A minibinder against a DUF4468 domain-containing protein

The target is a DUF4468 domain-containing protein from a Marinimicrobia bacterium.

Target sequence: MRLIFILIFNSTVFLCAQGKWYLGNLKGVDELSIHIEIDSLQDKLWANRIMNYVELSLGQTKIRIDKEIPIPRLAVEIFIIDNNIDEVSSFMINYCLYNYALPDREYIKSVEDTLITKKFRIHKVYEKEILGQSTSASLHLDIEEAIIEHTSNFVEQWFRDNPFKQF

Starting binder sequence: MIIKARVNRKQKKKVKKKALLLMKASKGSPYFFQLTLDRIKDDDDDEYEVTYVDPDDSDGGDLDSPARSALRALVRYLRYLARQ

All structures here were computed, and every verdict on binding came from a prediction about the interface, not from a measurement.

1. The first candidate combined L35Y and L37H, and predicted affinity fell far below that of the starting design. Both leucines lay in the binder's second strand, which paired with a target strand: L35 hydrogen-bonded backbone to backbone with the target's L131, and L37 did the same with E129 while also resting against it. The candidate could not be placed reliably on the target. Bulkier or more polar side chains may have disturbed the pairing, and the starting design remained the running best.

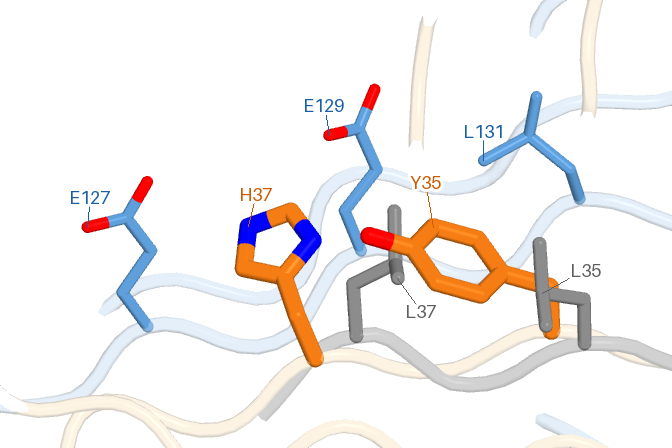
L35Y and L37H beside the target's E127, E129 and L131, with old side chains gray, new ones orange and target residues blue. In every panel, a dashed line is a polar contact in that particular model; a bond that most other predictions lack is treated as absent in the text.

2. K12I, in the binder's first helix, was computed to be unfavorable and was dropped. The lysine had formed a salt bridge with the target's E129, whereas isoleucine found no lasting partner. The binder's L20 also lost its packing on the target's L131, and F33 its packing on G132. Removing the charge pair probably loosened the helix's hold on the target.

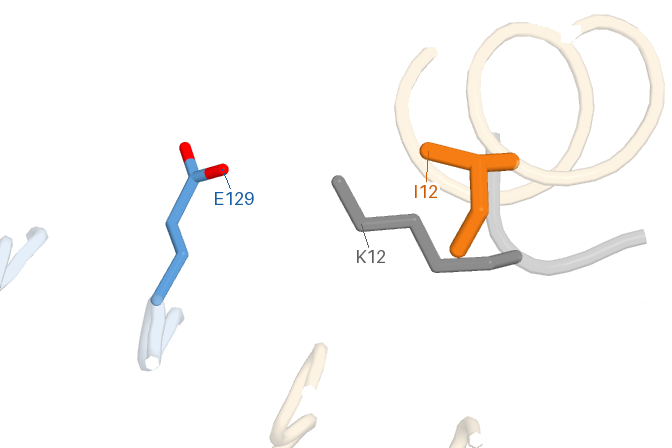
K12I with the target's E129.

3. K27E with K41W, both in binder loops, scored about level with the running best. K27 had only grazed the target's D82, N84 and D86, and the glutamate settled against N83. K41 had no consistent partner, but tryptophan lay against the target's N25, K124 and V125 and hydrogen-bonded to the V125 backbone. Meanwhile the binder's R39 lost its hydrogen bond to the backbone of the target's K124. Gains and losses may have canceled, and neither substitution was kept.

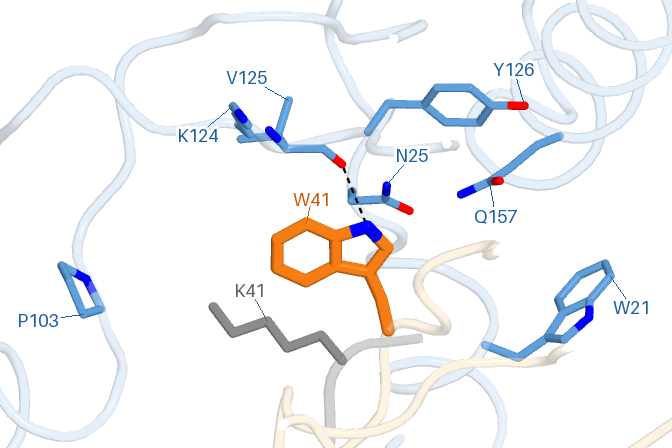
K41W among target residues including N25, K124, V125 and Y126.

4. K27R and P30G together were predicted to be tolerated, with no gain, and were left behind. In this binder loop, arginine reached the target's I81, while glycine gave up most of the proline's contact with V88. The binder's Y31 gained a backbone hydrogen bond to the target's Q133, and F33 slipped off G132. The loop seemed able to exchange peripheral contacts at little cost.

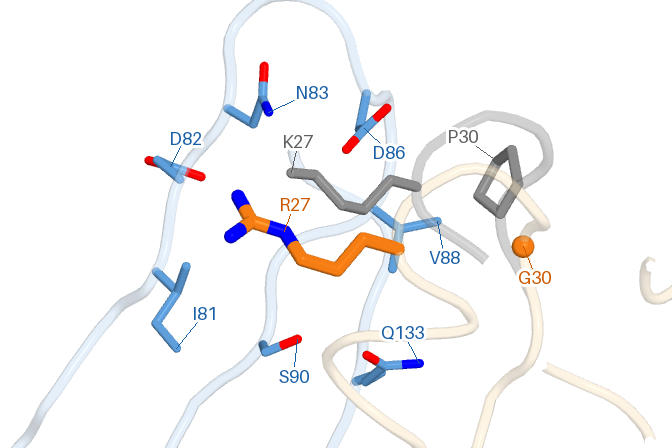
K27R and P30G near target residues including I81, D86 and V88.

5. With G28K, predicted affinity rose, and the candidate became the running best. The contacts explained little: the loop glycine had brushed the target's D86, and the lysine merely brushed I85, although the binder's P30 now also leaned on the target's T135. Replacing a flexible glycine may have steadied the loop, or a positive charge may have suited the acidic target residues nearby, but no salt bridge appeared.

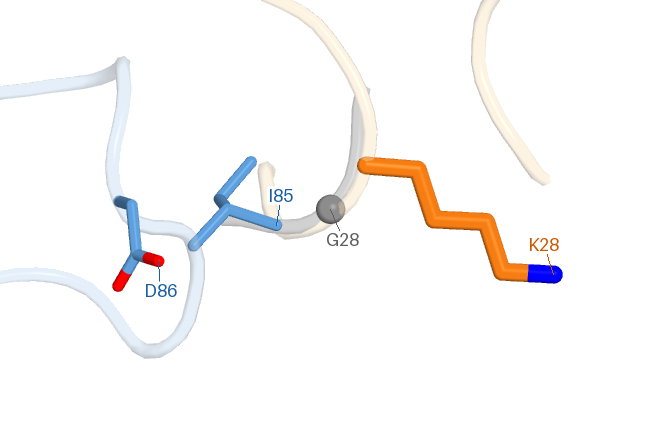
G28K beside the target's I85 and D86.

6. L35K with D38N was computed to be strongly unfavorable and was discarded. In the running best, the binder's L35 both paired with and packed against the target's L131, and D38 lay against the target's K128. No dependable binding arrangement emerged for the candidate. A charge beside the hydrophobic L131 was a plausible cause, as was neutralizing an acid next to a lysine, and the two could not be separated.

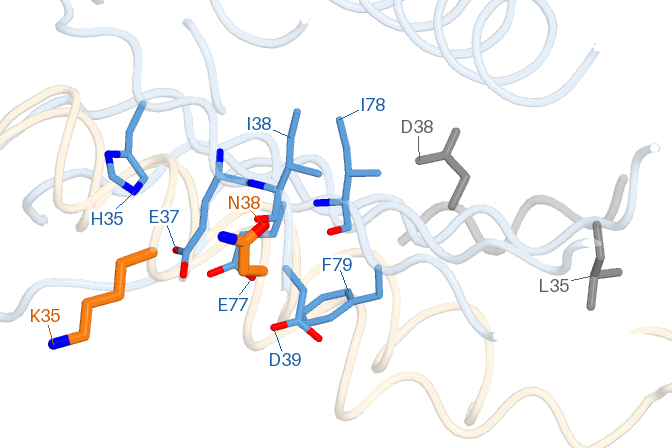
L35K and D38N, laid onto the earlier design's pose, with target residues including H35, E37, E77 and F79.

7. The pair K41Y and D43G was predicted to be advantageous and was carried forward. Where the binder's K41 had scarcely reached the target's L23, tyrosine packed against N25, V125 and Y126 and hydrogen-bonded to the backbones of K124, Y126 and E127. Position 43 had no stable target contact before or after. The binder's T36 also came to rest on the target's K128, and D45 formed a salt bridge with the target's R105. Tyrosine, offering both a ring and a hydroxyl, looked the likelier contributor. Still, tryptophan had made similar contacts in a candidate that gained nothing, and the glycine may have helped the loop adjust.

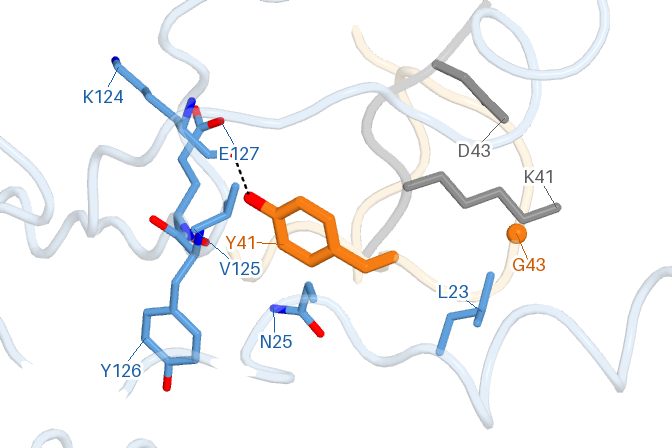
K41Y and D43G with the target's L23, N25 and K124 through E127.

8. Y31L and F32N left predicted affinity essentially unchanged and were not retained. In this binder loop, Y31 had been only marginally in contact with the target's Q133, and the leucine variant made a backbone hydrogen bond to it. Asparagine lost the phenylalanine's packing on the target's S134 and T135. Either the ring contributed little on that polar surface, or the new bond compensated.

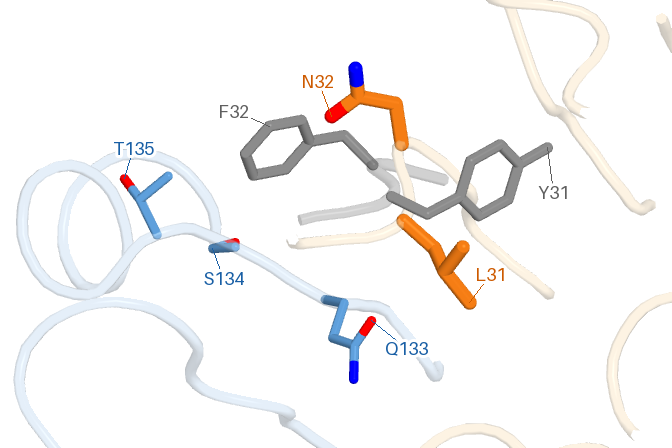
Y31L and F32N beside the target's Q133, S134 and T135.

9. A19E together with L35V scored far below the running best, which stayed in place. The binder's A19, in the first helix, had lightly touched the target's L131, the same residue that L35 paired with and packed against. The prediction gave no trustworthy complex. Glutamate would have brought a charge to this hydrophobic spot while valine shortened the side chain covering it, and either could have been responsible.

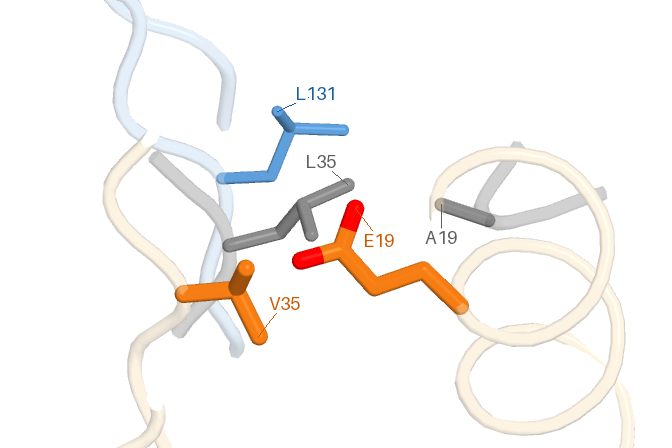
A19E and L35V around the target's L131.

10. K28R was computed to be neutral, so the lysine stayed. K28 had no persistent target contact in the running best, and arginine only skimmed the target's E87 and V88, while the binder's P30 lost its packing on V88. That the two basic residues served equally well fitted a general effect of charge or loop shape better than a specific interaction.

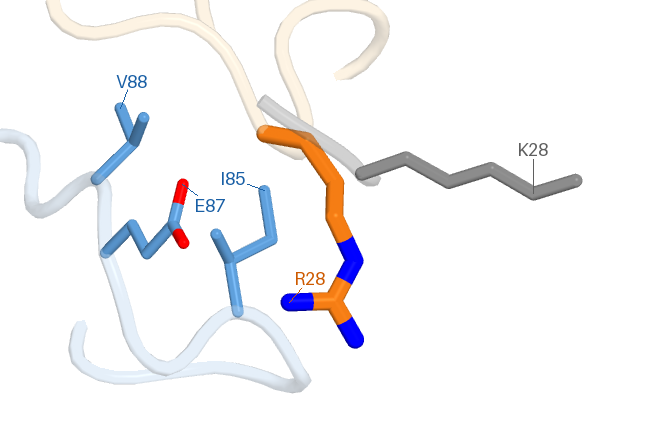
K28R near the target's I85, E87 and V88.

11. Predicted affinity fell sharply with D38P and Y48L, and the candidate was set aside. The binder's D38 had packed against and formed a salt bridge with the target's K128, but proline hardly reached K128 or E127. Y48, in the binder's third strand, lost a faint contact with the target's E127. The binder's first helix suffered too: K12 lost its salt bridge to the target's E129, and L20 and M23 came off L131. The binder's R6 also approached the like-charged K20 of the target. New contacts from the binder's K16 to the target's L131, and from T36 to H150, did not make up for this. Proline lacks a backbone NH and fits strands poorly, making it the natural suspect, though Y48L may have disturbed the fold.

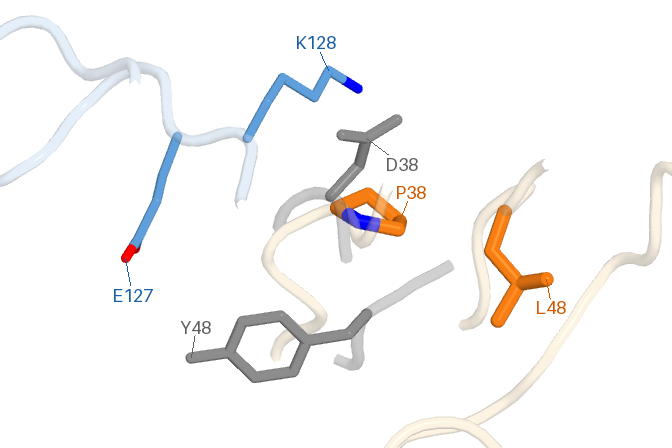
D38P and Y48L with the target's E127 and K128.

12. F32T with L37I scored above the running best and replaced it. In the binder's loop, threonine lay against the target's Q133 and S134, where phenylalanine had covered S134 and T135. Isoleucine kept the strand's backbone hydrogen bond with the target's E129 but lost the leucine's packing there. Elsewhere, the binder's K16 packed on the target's L131 as L35 ceased to, Y31 made a backbone hydrogen bond to Q133, and Q34 shifted from I130 to F91. Both new residues are beta-branched and favor extended backbones, which may have supported the strand pairing, though neither was tested alone.

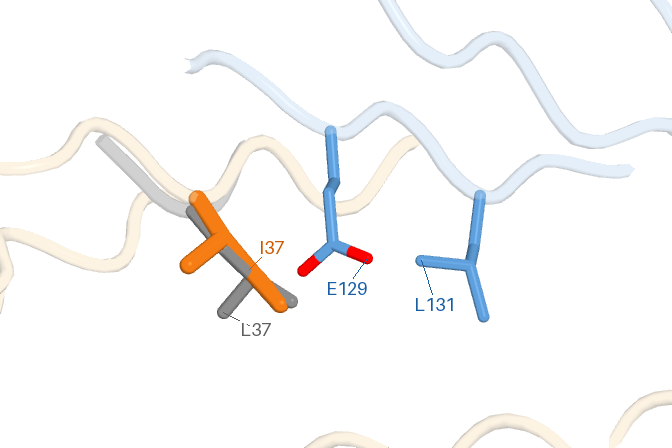
L37I beside the target's E129 and L131.

13. K28E and F33I were predicted to be severely damaging and were rejected. Binder position 28 stayed peripheral, trading a slight contact with the target's D86 for one with V88. The binder's F33 had packed on the target's Q133 and paired with its backbone, whereas isoleucine only grazed L131, G132 and Q133. The neighboring Y31 and T32 lost their hold on Q133 too, and K16 left L131, although Q34 and L35 regained the target's I130 and L131. This end of the pairing seemed to have come loose, but a negative charge near an acidic target loop could also have contributed.

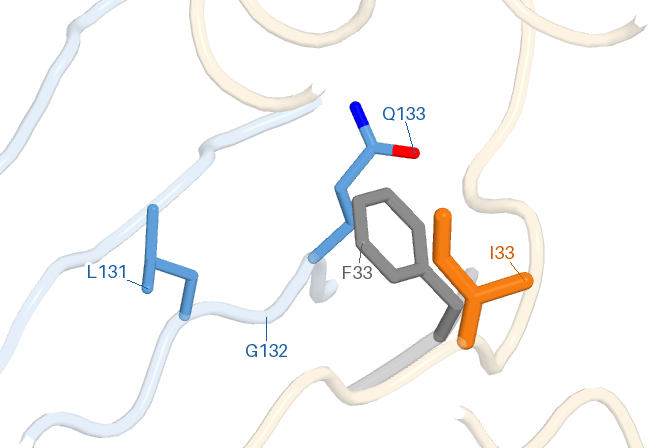
F33I with the target's L131, G132 and Q133.

14. A19L with L35I was computed to be unfavorable and was not adopted. The larger residue at binder position 19 packed on the target's L131, and I35 preserved the backbone hydrogen bond to it. However, the binder's K16 and L20 both lost their packing on L131, and Q34 moved from the target's F91 back to I130. The added bulk may have displaced neighboring helix contacts, or isoleucine may have fitted less well than leucine.

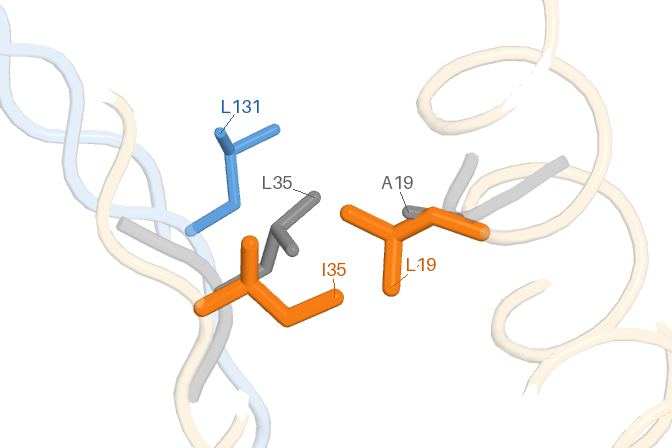
A19L and L35I around the target's L131.

15. For Y31F with L35Y, predicted affinity dropped steeply, leaving the running best unchanged. The contacts did not account for it. The binder's F31 kept the backbone hydrogen bond to the target's Q133, and Y35 kept its pairing with L131 while adding packing. The binder's Q34 and T36 also lay against the target's I130, and D42 against W21. Since position 31 had accepted leucine earlier, suspicion fell on Y35, perhaps through strain within the binder.

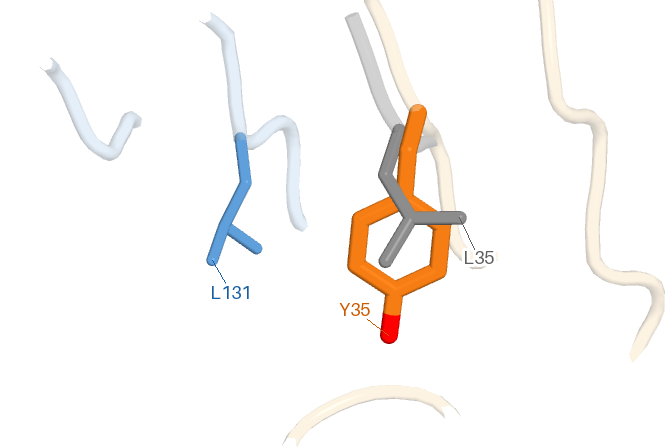
L35Y beside the target's L131.

16. L20F and Q34E were predicted to be tolerated but brought no advance, and were not kept. In the binder's first helix, phenylalanine preserved the contact with the target's L131 and extended to I81. On the strand, glutamate lay against the target's I130 instead of F91, and the binder's L35 regained its packing on L131. These positions apparently had some latitude.

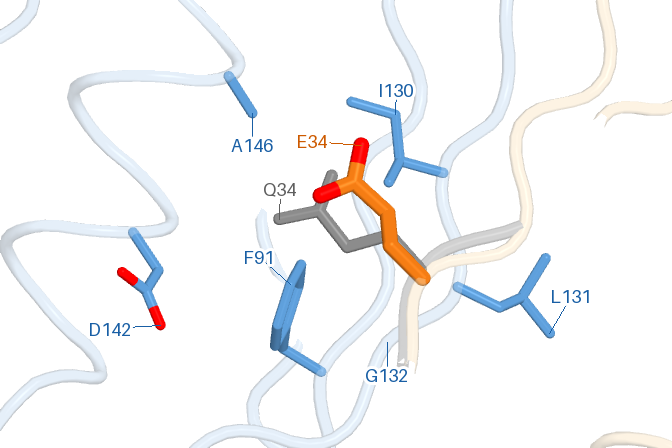
Q34E among target residues including F91, I130, D142 and A146.

The best design overall was candidate 12, carrying G28K, F32T, L37I, K41Y and D43G. It scored far above the starting design, and its interface was predicted with confidence.

Final binder sequence: MIIKARVNRKQKKKVKKKALLLMKASKKSPYTFQLTIDRIYDGDDDEYEVTYVDPDDSDGGDLDSPARSALRALVRYLRYLARQ

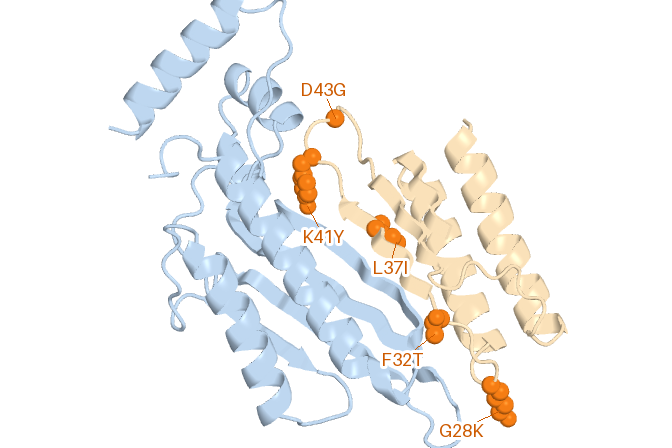
The final complex, with the target pale blue, the binder pale orange and side chains that differ from the start shown as orange spheres.

Above all, the predictions favored a binder strand paired along the target's own, with the backbones of binder F33, L35, I37 and R39 bonded to target Q133, L131, E129 and E127. They favored keeping phenylalanine at 33 and leucine at 35. Every candidate that replaced either scored lower, though each also carried a second substitution. Complementary charges lined this pairing, with binder D38 meeting target K128, R39 meeting E127 and K16 meeting E129. K12 was also worth keeping, even though its salt bridge was absent from the final model.

From the binder's helix, the predictions favored hydrophobic cover for target L131, supplied by L20, M23 and the aliphatic part of K16, with S26 hydrogen-bonding to Q133. In the loops, they favored a basic residue over glycine at 28, and tyrosine at 41, against target N25, V125 and Y126, in combination with glycine at 43. Threonine at 32 and isoleucine at 37 were likewise favored as a pair, while positions 27, 30, 31 and 34 appeared forgiving. The changes to avoid, judging mostly from paired substitutions, were proline in the pairing strand, loss of the charge partners for target K128 and E129, and added charge or bulk at binder positions 19 and 35, beside target L131.